Student: A lone tryptophan lies on a strand beside a helix, marking the site on our target, a bacterial GxxExxY protein.

The target sequence is: MSTGSLIHSEISKAIIGSAMTVLNTLKPGLSEKAYENALVIELRKRGHQVNQQKRHDVFYDGILIDTLIPDMIVDELVIADPKVKDDFTPTDQAQVIGYLAISGLKLALLLNFKHADLQWKRVVR

The starting nanobody is: QVQLVESGGGLVQAGGSLRLSCAASRSVDNIYIMGWYRQAPGKQRELVADILNDGETEYADSVKGRFTIARDNAKNTAYLQMNSLKPEDTAVYYCNALLGGPRAELLWGQGTQVTVSS

Predicted structure:
């Protein structure tokens, strides 16, 4: 399916640029949480609103069945999901699609800090 | 300080073509993403096309098949070939680029007007 629209493209480029700066500064070899925390700091320094580890409850017929916690939501519009792994997997994509469905948001960015150059992927619901 | 300079805008009749150019004011090592956006009066700015440093492209549905983005990495320049222009393509077109370096930043051009008359 064609994505049709490149939604939130300005915010996504700002997130990618912030993530590149984090990786260029810290270099590979740190934990996923370290890059997450650094990315939150960098985004806030650049003037973005970041909700880190915000809980989203999932209900079925009024009963709480799960809680999903995206790593961060930028400007209330885009989920950013830092990773440290060799390559992105279908499981990574499925996870952020779940986050999008529950949060009502339409764009997530997978960001991989494993290598010397940042890898990223846009996931649109 | 690096600046993006757009050129190629103007007035054209419907069905016509224009080619926009966006060049960095001086050489830079790494331009990761270059893209074109447009903003019509009273509307939000929207992405038209992106091109990555590896040549991968992405287009808005409204321009697929009519517009082509290309880049010349040696010249740090992106081009937007706009064919089969329609009055609804009338807008200010902006270039942007995500530049590499110690602090990766998103730069914007000043914009160039494209007006498509019926």

Tutor: Every structure and outcome we discuss is a computed prediction, plausible but unconfirmed by measurement. Swaps are always in the nanobody, and numbering runs sequentially along each chain, without an antibody scheme.

Student: What do N96→H and L98→E do in the CDR3 loop?

Tutor: The start has no reliable placement on the target, so the old contacts are unknown. This design scores below it. It is also unplaced, leaving no contacts to explain why.

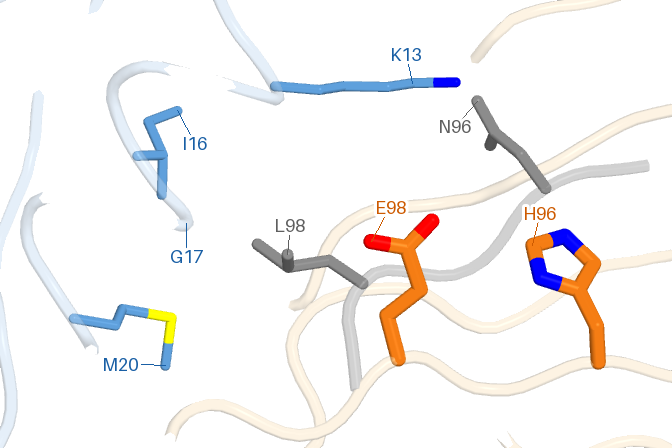
N96→H and L98→E near target K13, I16, G17 and M20, with old side chains gray, new ones orange and target residues blue. Dashes in these pictures mark polar contacts in a single prediction; the text counts only contacts that most of the models share.

Student: And N96→F with A104→G, also in CDR3?

Tutor: Again the old residues have no known partners. The predicted effect is negative. The binding position stays uncertain, and neither swap can be singled out.

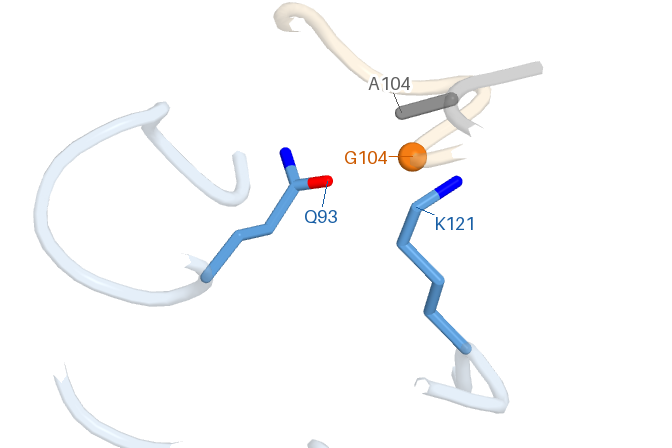
A104→G near target Q93 and K121, with the old binder laid onto the new pose.

Student: What about Y32→N in CDR1 with L98→D?

Tutor: Two hydrophobic residues with unknown contacts turn polar. The design comes out behind in the prediction, still unplaced, so the start remains the working design.

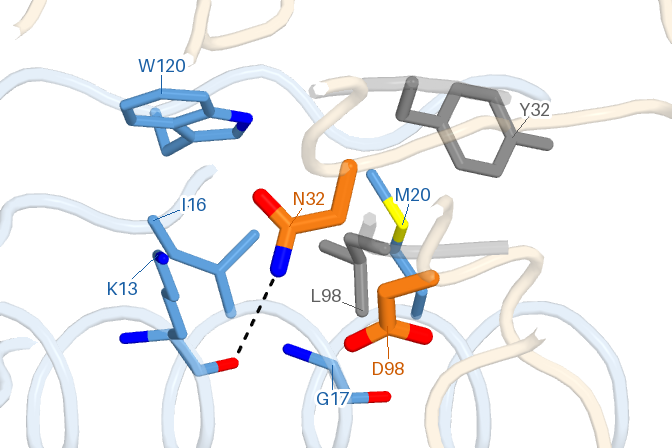
Y32→N and L98→D near target K13, I16, G17, M20 and W120.

Student: How about L52→D in CDR2 with G100→N in CDR3?

Tutor: Neither old residue has assignable contacts. This scores above the start and becomes the working design. A definite pose appears, with N100 resting against target M20 and hydrogen-bonding to target N24, while D52 has no consistent partner. The new amide may help anchor the loop, but either swap could be responsible.

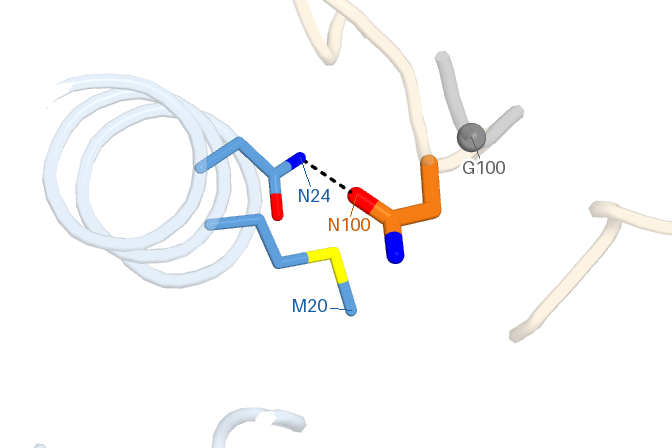
G100→N near target M20 and N24.

Student: From there, what does A104→G do alone?

Tutor: A104 lies against target G17 and M20, and its backbone hydrogen-bonds to target T21 and R46. The predicted effect is negative, and the pose becomes uncertain. Glycine probably gives up a useful methyl group and loosens the loop.

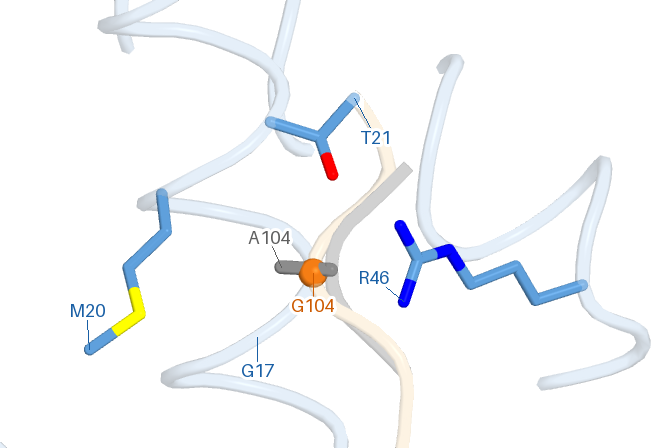
A104→G near target G17, M20, T21 and R46.

Student: And G35→Y in CDR1?

Tutor: G35 just grazes target K13. Tyrosine scores far below the working design, with no dependable pose. There may be no room for a ring so near that lysine.

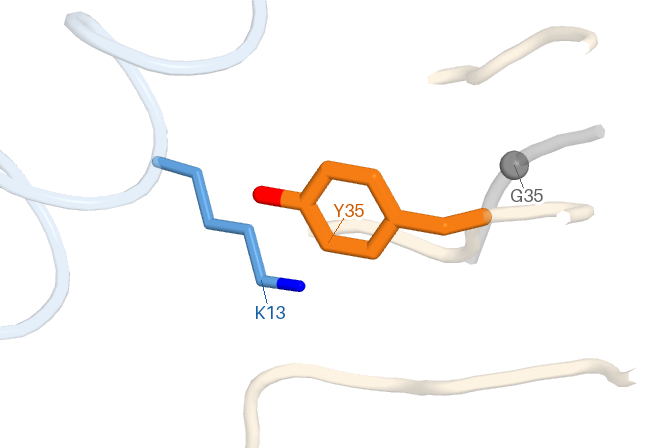
G35→Y near target K13.

Student: What happens with P102→N and R103→K in CDR3?

Tutor: P102 brushes target T21. R103 forms a salt bridge with target E42 and leans on target R46 despite their like charges. The pair comes out far behind in the prediction and cannot be placed. Charge is preserved, so proline's stiffness or arginine's shape may matter.

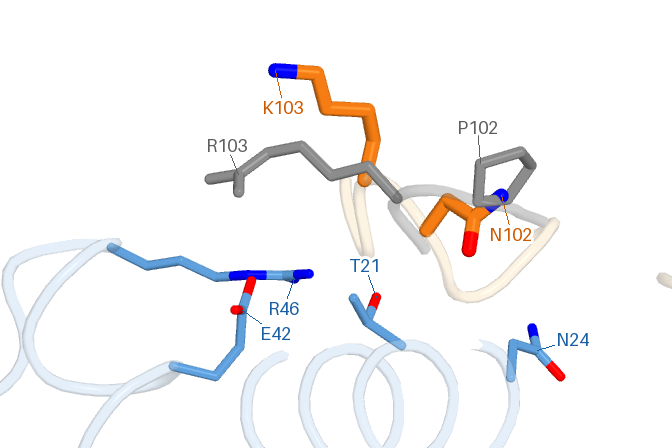
P102→N and R103→K near target T21, N24, E42 and R46.

Student: And N100→K?

Tutor: N100 touches target M20 and hydrogen-bonds to target N24. The predicted effect is strongly negative, with no settled pose. A long, charged lysine probably cannot reproduce the fit of a short, neutral amide.

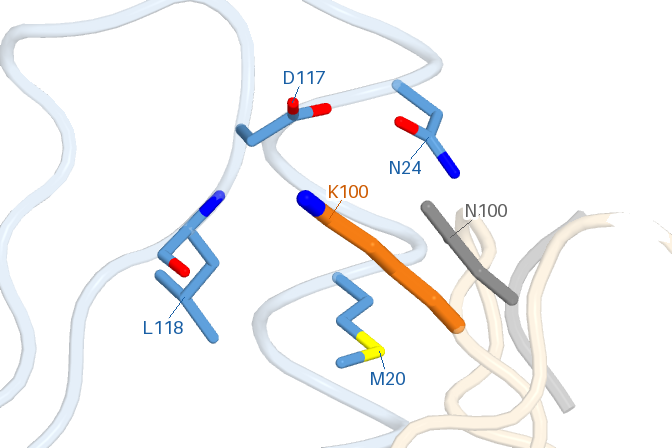
N100→K laid onto the earlier pose, near target M20, N24, D117 and L118.

Student: What about N96→G with R103→Q?

Tutor: N96 hydrogen-bonds to target K13, while R103 pairs with target E42 and lies against target R46. This scores far below the working design and has no reliable placement. Losing either polar interaction could contribute.

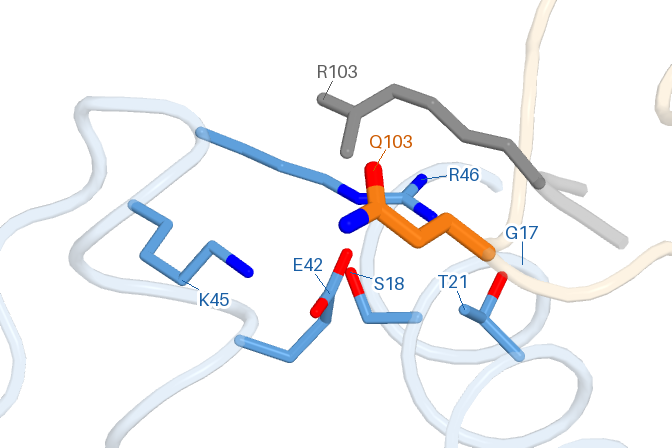
R103→Q laid onto the earlier pose, near target G17, S18, T21, E42, K45 and R46.

Student: How do L98→G and L106→M fare in CDR3?

Tutor: L98 covers I16, G17 and M20 on the target helix, and L106 rests on target K13. The design falls far behind in the prediction, its position unresolved. Uncovering that hydrophobic patch is a plausible cause, though the methionine may share the blame.

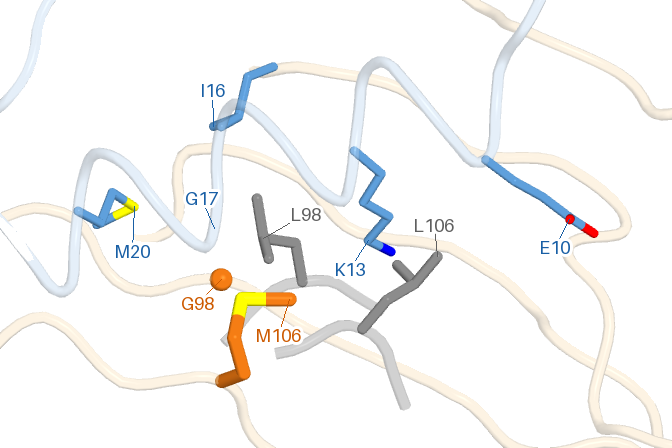
L98→G and L106→M near target E10, K13, I16, G17 and M20.

Student: And D50→L in CDR2?

Tutor: D50 makes a salt bridge with target K13. The swap has a large negative predicted effect, and no clear pose remains. Leucine presumably leaves the lysine's charge without a needed partner.

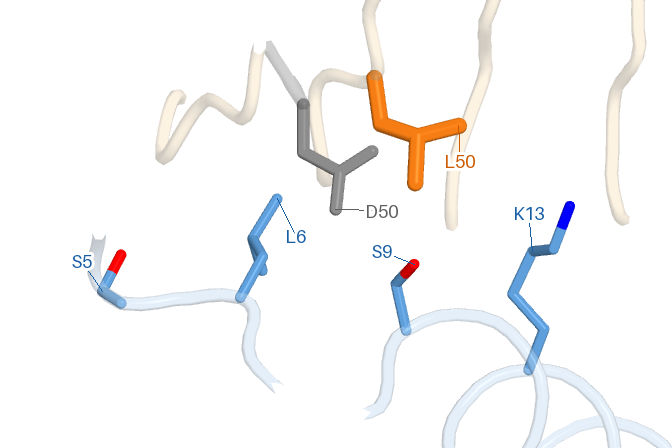
D50→L near target S5, L6, S9 and K13.

Student: What does I33→D do in CDR1?

Tutor: I33 sits against target K13 and the tryptophan, W120. Aspartate scores far above it and joins the working design. D33 still touches target K13, adds a backbone hydrogen bond to it, and forms a salt bridge with target R122.

The pose shifts, so D50 gains packing against target S9 and K13 and a hydrogen bond to S9. In exchange, Y32 leaves target M20, and Y37 and N100 lose their hydrogen bonds to target S9 and N24, respectively. An acid likely suits this spot because two positive side chains flank it.

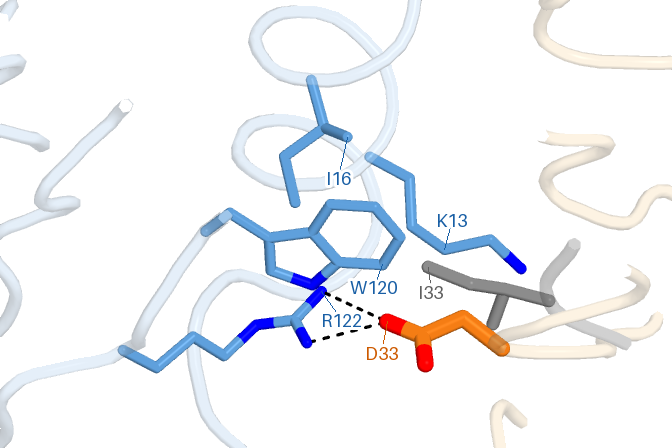
I33→D near target K13, I16, W120 and R122.

Student: And D33→N at that same position?

Tutor: D33 holds target K13 and R122. Its neutral counterpart comes out far behind in the prediction. The nanobody sits differently, with N33 against target A34 and hydrogen-bonded to target N37. Since the two side chains are nearly the same shape, charge is probably what counts here.

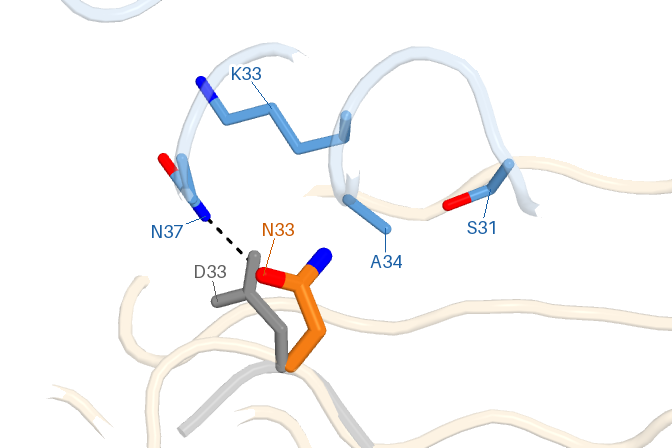
D33→N near target S31, K33, A34 and N37, with the old binder laid onto the new pose.

Student: What about R103→S?

Tutor: In the working design's current pose, R103 only skims target N24. The predicted effect is strongly negative. S103 skims the same residue, while D33 loses its backbone hydrogen bond to target K13. The local contacts do not explain the drop, so arginine may act indirectly.

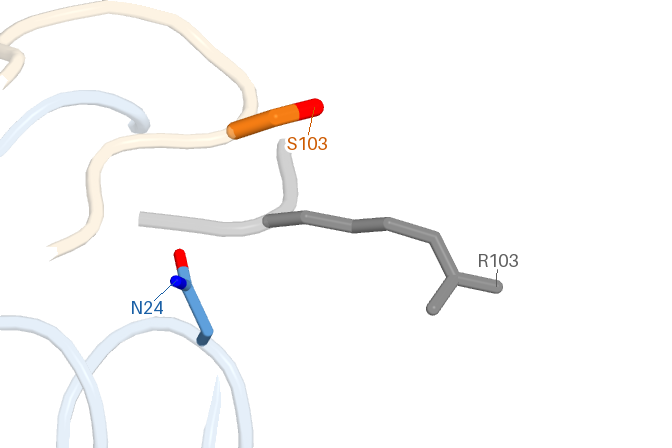
R103→S near target N24.

Student: And D50→Y with N96→Q?

Tutor: D50 nestles against target S9 and K13, with a hydrogen bond to the first and a salt bridge to the second. N96 also bonds to that lysine. The pair scores far below the working design and lacks a trustworthy pose. Either larger residue could disrupt the arrangement around the lysine.

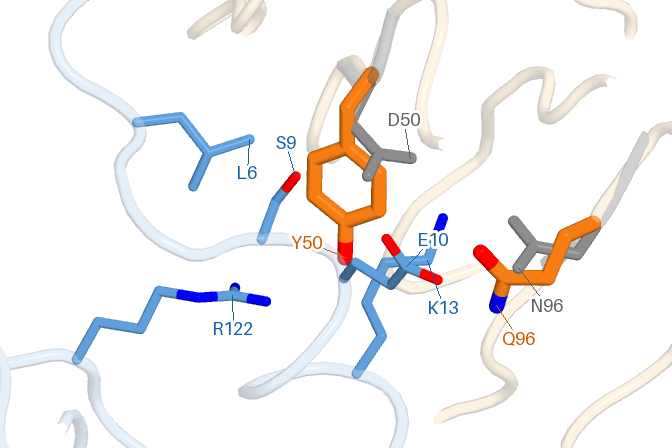
D50→Y and N96→Q laid onto the earlier pose, near target L6, S9, E10, K13 and R122.

Student: How does E105→K fare in CDR3?

Tutor: E105 makes only glancing contact with target M20. Lysine comes out ahead in the prediction and is kept in the working design. Its contact is just as faint, so the interface offers no direct explanation.

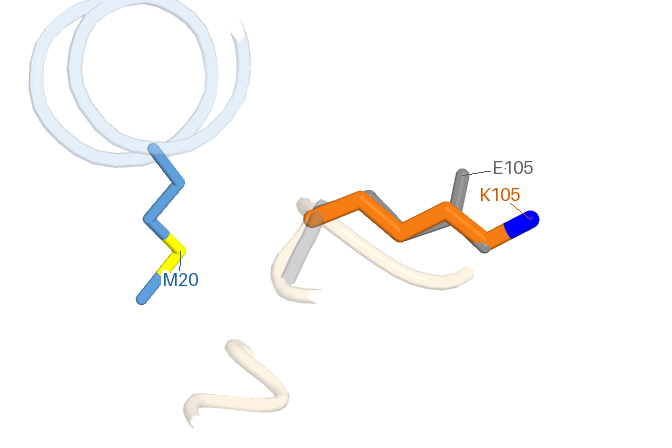
E105→K near target M20.

Student: And N96→W?

Tutor: N96 still hydrogen-bonds to target K13. Tryptophan has a large negative predicted effect, leaving the nanobody without a clear position. Its bulky ring lacks the amide oxygen that can accept lysine's hydrogen bond, and probably crowds the site.

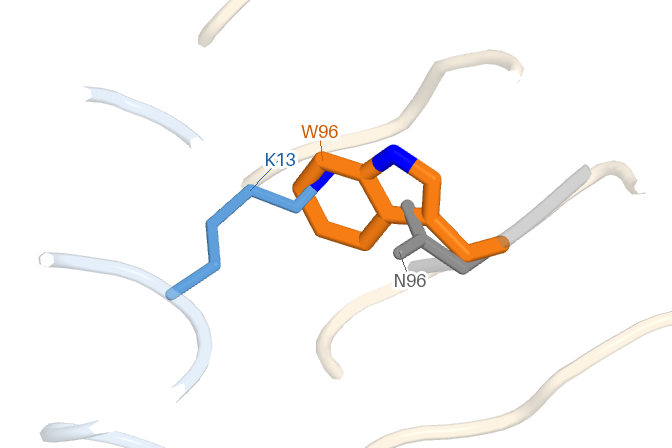
N96→W laid onto the earlier pose, near target K13.

Student: Which design is best overall?

Tutor: The one carrying I33→D, L52→D, G100→N and E105→K. It scores far above the start, and its interface is predicted with confidence.

Its sequence is: QVQLVESGGGLVQAGGSLRLSCAASRSVDNIYDMGWYRQAPGKQRELVADIDNDGETEYADSVKGRFTIARDNAKNTAYLQMNSLKPEDTAVYYCNALLNGPRAKLLWGQGTQVTVSS

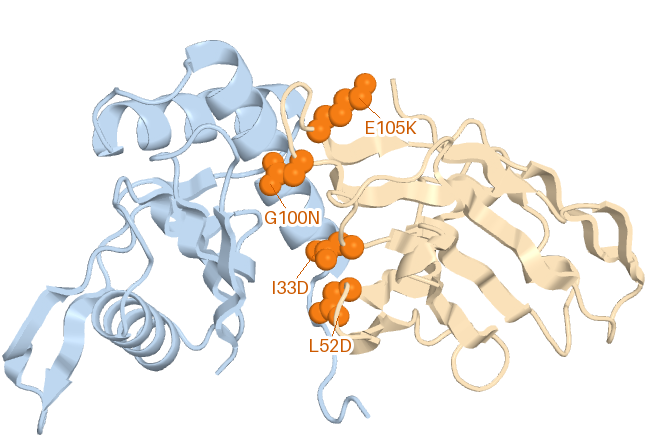
The whole final complex, with the target pale blue, the binder pale orange and side chains that differ from the start as orange spheres.

Student: So what does this target want from a binder?

Tutor: The predictions favor surrounding target K13 with an acid at binder position 50, a small amide at 96 and a leucine at 106. Another acid at 33 touches that lysine and pairs with target R122.

Next door, they favor nonpolar cover: L98 over target I16, M20 and W120, and Y32 on W120. Compact N100 and A104 both touch target M20, with N100 bonding to the backbone of target L118 and the backbone of A104 to target N24. Binder E56, T57 and E58 line the target's G4 to S9 stretch, and framework Y37 meets target E10, though no swap tests these.

The predictions argue against neutralizing either acid at 33 or 50, adding bulk at 35 or 96, and putting lysine at 100 or glycine at 104. They also favor keeping arginine at 103, a reminder that a residue with little direct contact is not necessarily free to change.